Substitutions in a nanobody directed at a DUF4767 protein

The target is a DUF4767 domain-containing protein from Liquorilactobacillus.

Target sequence: MSEDILFNPGQAIASSYDYHSAYVAAQIYHQKSNHELLLVKDKNDKKMYYVFDSASLENHSQLNQKFQLIKRI

Starting nanobody, numbered sequentially along the chain: QVQLQESGGGLVQAGGSLRLSCAASAADLRNYIMGWYRQAPGKERAAAAAADQDGVTYAADSVKGRFTISRDNAKNTVYLQMNSLKPEDTAVYYCAAFEPFRFGKPYWGQGTQVTVSS

Every structure and outcome here is predicted, and none is measured.

1. D52K+F98Y+G104D+K105R alters two CDRs of the starting design. In CDR2, Asp52 lies against target Ile28 and forms a salt bridge with target Lys32. In CDR3, Phe98 contacts the target's His20, Ser21 and Val24, Gly104 grazes its Ser16, and Lys105 has no lasting partner. Modelled in complex with the target, the variant appears a far weaker binder, with no reliable placement. Two lysines facing each other could repel, but any of the four substitutions may contribute.

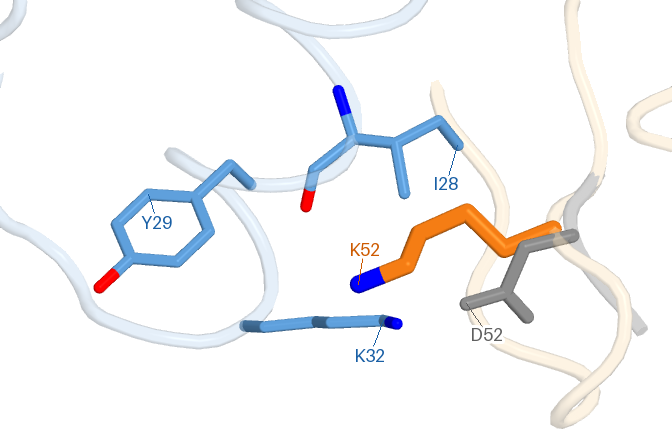
D52K overlaid on the earlier pose near target Ile28, Tyr29 and Lys32, with the old side chain gray, the new one orange and target residues blue. Dashes in these pictures mark polar contacts in a single prediction; the discussion ignores those that don't recur across predictions.

2. D52S is built from the starting design, still the working design, and removes the carboxylate that pairs with target Lys32. Toward the target, it is predicted to be neither stronger nor weaker. Ser52 loses the salt bridge but stays against target Ile28. The charge pair therefore seems dispensable, perhaps because water competes well for both partners.

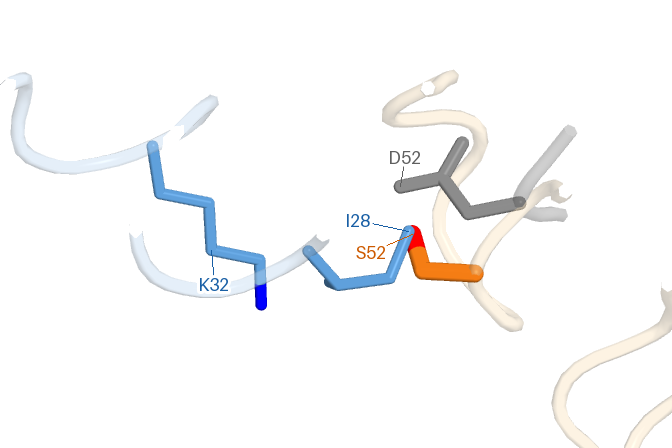
D52S with target Ile28 and Lys32.

3. R102P replaces a CDR3 arginine that only brushes target Ser15. It makes no real difference to predicted binding. Pro102 has no persistent target contact, so this loop apparently accepts a rigid residue without profiting from it. Arg102 stays.

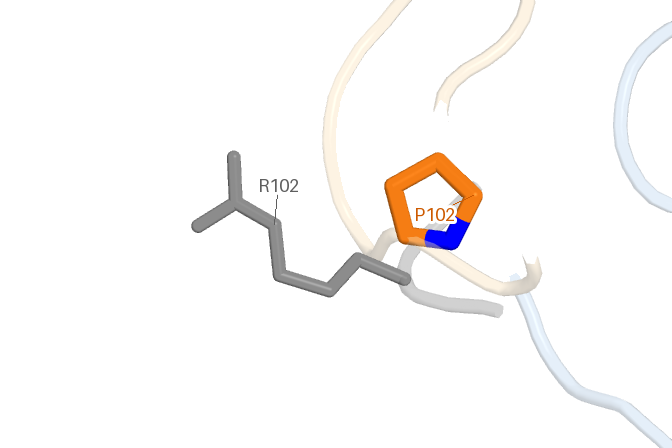
R102P, with no target residue close enough to be drawn.

4. F98Y adds a hydroxyl to the CDR3 ring that rests on target His20, Ser21 and Val24. With it, the nanobody likely ranks below the working design as a binder, and its position on the target becomes uncertain. The ring probably sits too snugly against this helix to accommodate an extra polar atom, which would need both room and a hydrogen-bond partner.

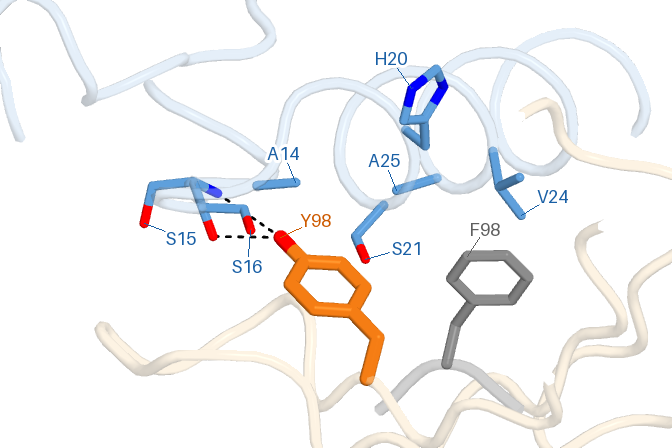
F98Y among target residues including His20, Ser21, Val24 and Ala25.

5. D52Q+Y58L+F103N changes Asp52, beside target Ile28 and Lys32, and Phe103, which skims target Ser15 and Tyr17. It also replaces CDR2's Tyr58, which lies along target Tyr23 and Gln27 and hydrogen-bonds to the former. Once these are introduced, the nanobody becomes a much weaker predicted binder, without a dependable pose. Since serine can replace Asp52, the lost salt bridge is an unlikely explanation. Losing two aromatic rings is more plausible, though neither change is isolated.

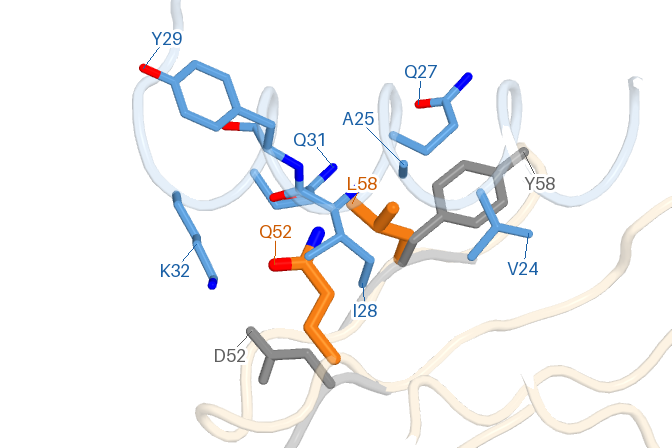
Y58L and D52Q overlaid on the earlier pose, near target Val24, Gln27, Ile28 and Lys32.

6. D52Y+V56L+T57L+Y58L rewrites much of CDR2. Asp52 and Tyr58 have the contacts just described, Val56 leans on target Gln31 and Lys32, and Thr57 lightly touches target Ile28 and Gln31. The modelled variant appears to bind far more weakly, and no clear binding mode emerges. Three larger side chains may crowd the target helix while the ring at 58 is lost, so added hydrophobicity alone seems insufficient.

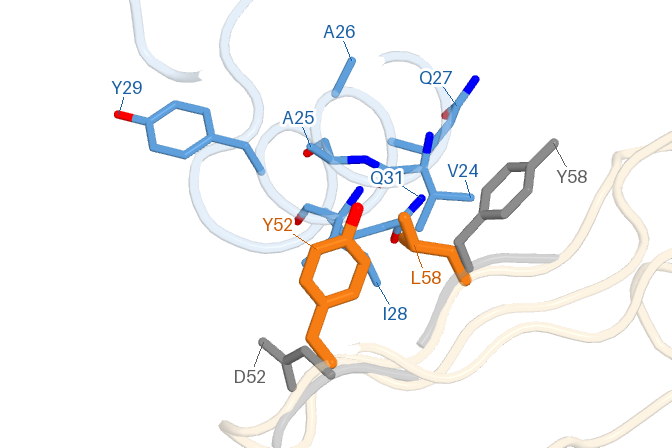
D52Y and Y58L overlaid on the earlier pose, near target Val24, Gln27, Ile28 and Gln31.

7. I33L, built from the unchanged working design, swaps a CDR1 isoleucine that just reaches target Val24 and Ile28 for its isomer. The variant is predicted to be neither the stronger nor the weaker binder. Leu33 meets both target residues more fully, but that extra packing apparently adds little, and Ile33 is retained.

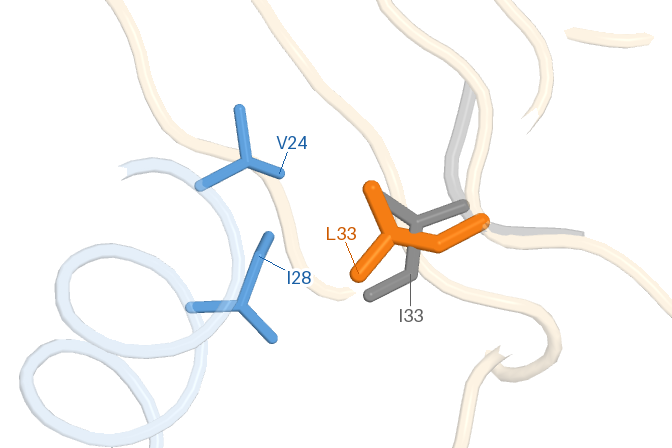
I33L with target Val24 and Ile28.

8. Q53E+P100I+F101G+G104M falls on residues that do little at the interface. Gln53 in CDR2 and Pro100 in CDR3 have no stable contacts, while Phe101 and Gly104 graze target Ser15 and Ser16, respectively. The combination makes predicted binding stronger and becomes the working design. Met104 lies against target Ser21 and Ala25, and its backbone hydrogen-bonds to the backbone of target Ser15 and to Ser16. The backbone of binder Arg102 also gains a bond to that serine at 15. Glu53, Ile100 and Gly101 have no steady partners. CDR3 seems to have docked along the target's strand, with methionine reaching to the helix, although the other substitutions may help shape the loop.

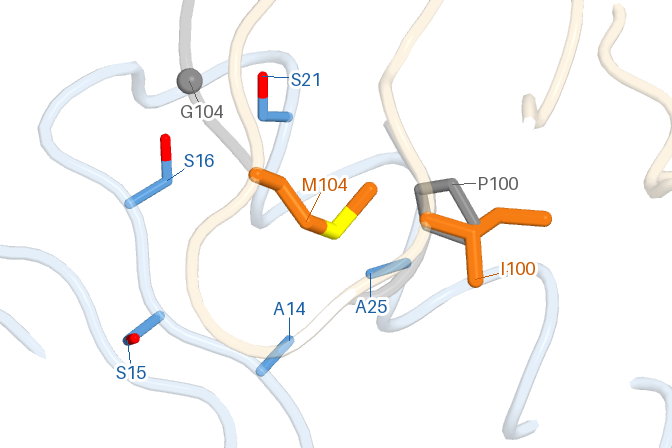
G104M and P100I with target Ala14, Ser15, Ser16, Ser21 and Ala25.

9. Y58F removes the hydroxyl that bonds to target Tyr23, leaving the ring that contacts it and target Gln27. With it, the nanobody likely ranks alongside the working design as a binder, so Tyr58 stays for now. Phe58 keeps both packing partners and adds target Val24. Elsewhere, binder Asp54 gains a salt bridge to target Lys32 and binder Phe98 loses target His20, among other shifts. The hydroxyl appears expendable as long as the ring remains.

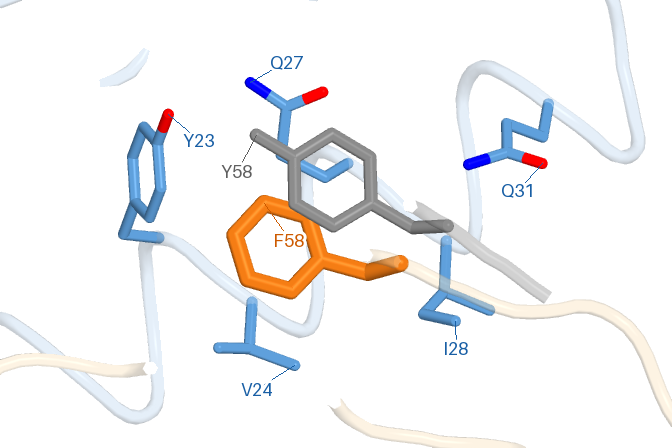
Y58F with target Tyr23, Val24, Gln27, Ile28 and Gln31.

10. D52I+V56Q+Y58E+M104L replaces four contact residues. Asp52 meets target Ile28 and Lys32, Val56 meets target Lys32, Tyr58 covers target Tyr23 and Gln27, and Met104 spans the target's strand and helix. Once these are introduced, the nanobody is expected to bind far more weakly, and it has no trustworthy pose. Glutamate would put a charge where a ring lay, and branched leucine may fit less well than methionine, but the causes cannot be separated.

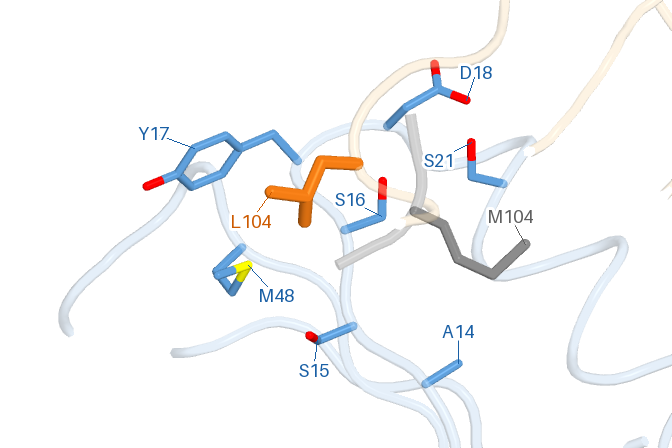
M104L overlaid on the earlier pose, near target Ser15, Ser16, Asp18 and Ser21.

11. Y58F+R102P+P106I revisits Tyr58, on target Tyr23 and Gln27, and Arg102, whose backbone now bonds to target Ser15. It also changes CDR3's Pro106, which rests against target Asp18. Modelled in complex, the variant appears a stronger binder, and all three substitutions are carried forward. The pose shifts. Phe58 covers target Tyr23, Val24 and Gln27, Pro102 skims target Pro9 and the stretch from Ala12 to Ser15, and Ile106 contacts target Ser21. Framework Tyr37 trades its hydrogen bond to the target's His20 backbone for one to Ser21. P106I is a tempting explanation because the other two were neutral alone, but R102P was tried in a different CDR3, and the three may cooperate.

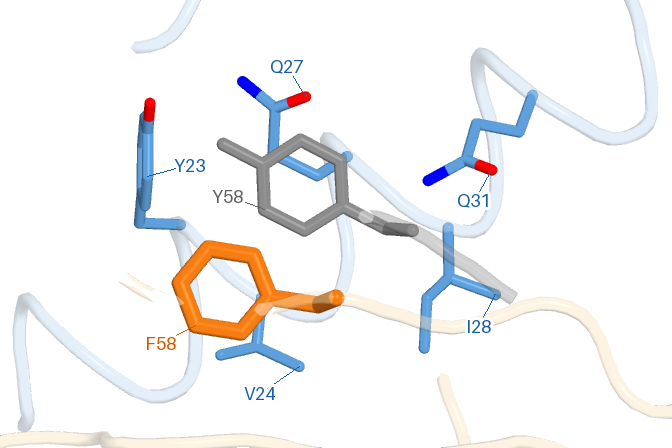
Y58F with target Tyr23, Val24, Gln27, Ile28 and Gln31.

12. I33V, built from this new working design, trims one carbon from a side chain that now presses on target Val24 and Ile28. It is the stronger predicted binder and is carried forward. Val33 retains only target Ile28, while binder Ile100 moves from target Ile13 to Ile28 as well. The smaller residue may let CDR3 settle against the helix, which would also fit the earlier lack of benefit from leucine.

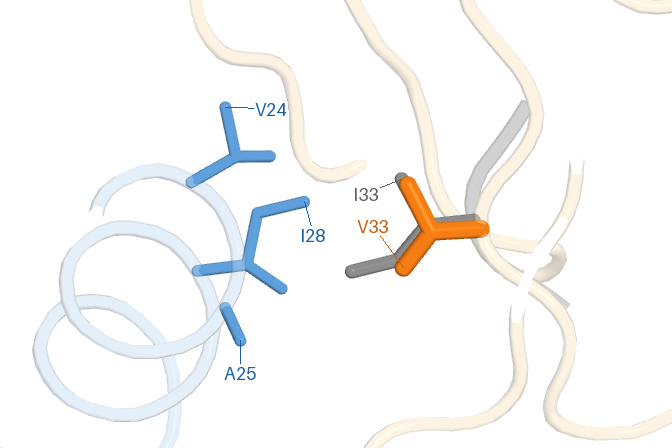
I33V with target Val24, Ala25 and Ile28.

13. V56M+F98L+F103W+I106Y exchanges four hydrophobic residues. Val56 contacts target Ile28, Gln31 and Lys32, Phe98 contacts target Val24, and Ile106 contacts target Ser21. Phe103 now sits against target Pro9 and Met48, with its backbone bonded to target Ser15. The combination makes predicted binding much weaker, leaving the complex ill-defined. Three side chains grow and Phe98 loses its ring, so a mismatch of shape seems likely, though its location is unknown.

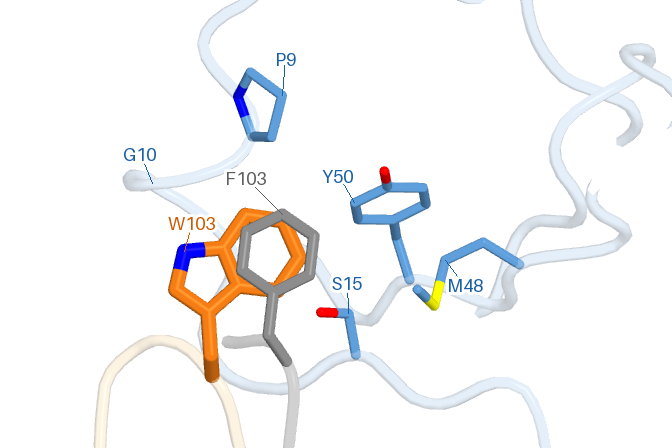
F103W overlaid on the earlier pose, near target Pro9, Gly10, Ser15, Met48 and Tyr50.

14. D52F+F98K+I106V alters Asp52 at target Ile28 and Lys32, Phe98 at target Val24, and Ile106 at target Ser21. With these, the nanobody likely ranks far below the working design as a binder and cannot be placed with confidence. Lys98 is a reasonable suspect, since it brings a charge to a nonpolar contact where even tyrosine was unfavorable. The bulk of Phe52 or the shorter reach of Val106 could also matter.

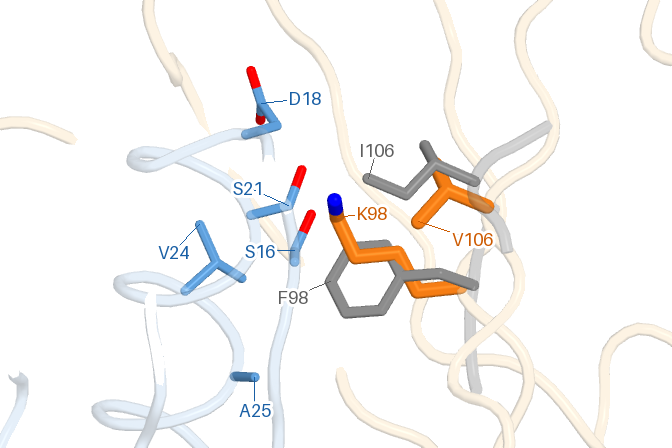
F98K and I106V overlaid on the earlier pose, near target Asp18, Ser21, Val24 and Ala25.

15. F58G+I100V+P102F changes Phe58 on target Tyr23, Val24 and Gln27, and Ile100 on target Ala25 and Ile28. It also replaces Pro102, which lightly touches target Pro9, Gly10 and Ala12 through Ser15. Once these are introduced, the nanobody becomes a far weaker predicted binder with no settled orientation. Glycine and valine remove packing surface, while losing proline may loosen CDR3, and any of these could be responsible.

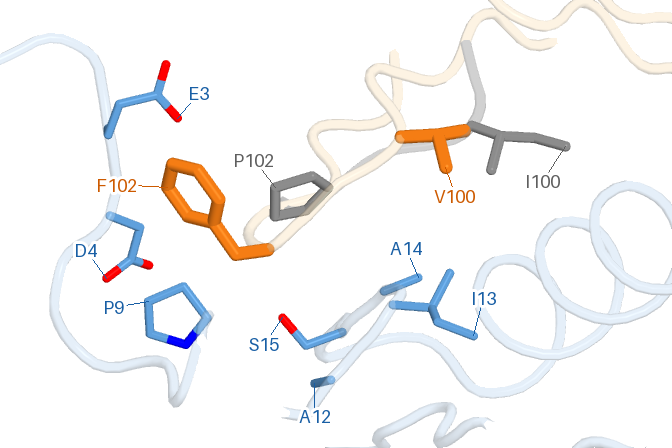
P102F and I100V near target Pro9, Ala12, Ile13, Ala14 and Ser15.

16. M104H replaces the methionine that contacts target Ser15, Ser21 and Ala25 and pairs its backbone with that of Ser15. The modelled variant appears a much weaker binder. His104 keeps the backbone bond, touches target Ser16 and Ser21 and hydrogen-bonds to the latter, but no longer reaches target Ala25. Framework Tyr37 loses its bond to target Ser21, and framework Glu44 its bond to target His20. The rigid, polar ring probably fills this space poorly and may compete with Tyr37, so its new hydrogen bond comes at a cost.

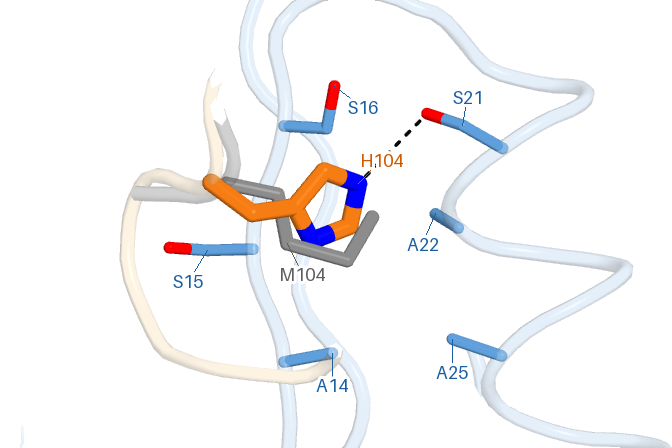
M104H with target Ser15, Ser16, Ser21 and Ala25.

17. T57Q, built from the working design, lengthens a CDR2 residue whose backbone hydrogen-bonds to target Gln31. Predicted binding is neither stronger nor weaker. Gln57 makes the same bond, as one might expect of a main-chain contact, and Thr57 is kept.

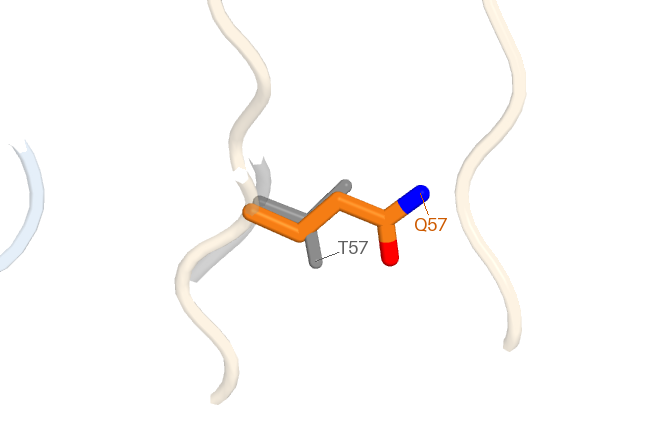
T57Q, with no target residue close enough to be drawn.

18. P102N replaces the proline that glances off target Pro9, Gly10 and Ala12 through Ser15. It makes predicted binding far weaker, and no convincing pose remains. Such light contacts hardly explain the loss. Proline may hold the remodelled CDR3 in shape for its neighbors' backbone bonds. Arginine served in earlier versions of the loop, so this preference may depend on the surrounding sequence.

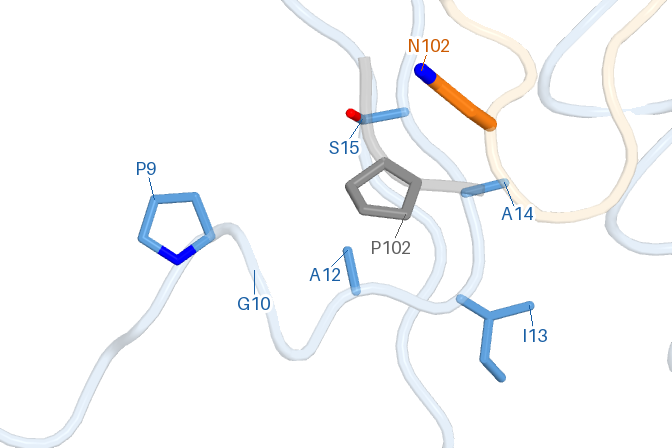
P102N overlaid on the earlier pose, near target Pro9, Gly10 and Ala12 through Ser15.

The best design overall is variant 12, which carries I33V+Q53E+Y58F+P100I+F101G+R102P+G104M+P106I. It has a confidently modelled interface and is predicted to bind far better than the starting nanobody.

Final sequence: QVQLQESGGGLVQAGGSLRLSCAASAADLRNYVMGWYRQAPGKERAAAAAADEDGVTFAADSVKGRFTISRDNAKNTVYLQMNSLKPEDTAVYYCAAFEIGPFMKIYWGQGTQVTVSS

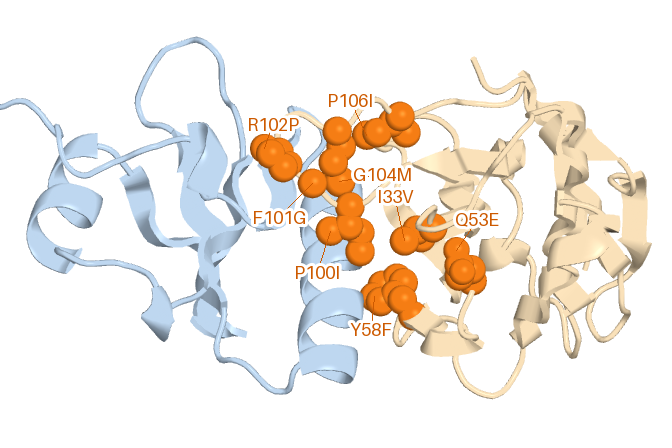
The final complex, with the target pale blue, the nanobody pale orange and side chains that differ from the start as orange spheres.

The predictions favor a binder that covers the target helix from His20 to Lys32 with closely fitted nonpolar side chains. In this nanobody, that means an aromatic ring at 58 against target Tyr23, Val24 and Gln27, phenylalanine at 98 on target Val24, and compact Val33 joining Val56 and Ile100 around target Ile28. Framework Tyr37 and Glu44 supply hydrogen bonds to target Ser21 and His20, respectively, and binder Ile106 also lies against that serine.

They also favor a CDR3 that pairs its backbone with the target strand at Ile13 and Ser15, here through Gly101, Phe103 and Met104. Proline at 102 probably supports that shape, the ring of Phe103 meets target Pro9 and Met48, and flexible, nonpolar Met104 reaches target Ala25.

The binder's side chain at 57, the hydroxyl at 58 and, at least in the starting design, the Asp52 salt bridge appear to matter little. The clearest things to avoid are tyrosine at 98, histidine at 104 and asparagine at 102. The predictions also disfavor removing the ring at 58 or enlarging residue 52, though those changes were seen only in combinations.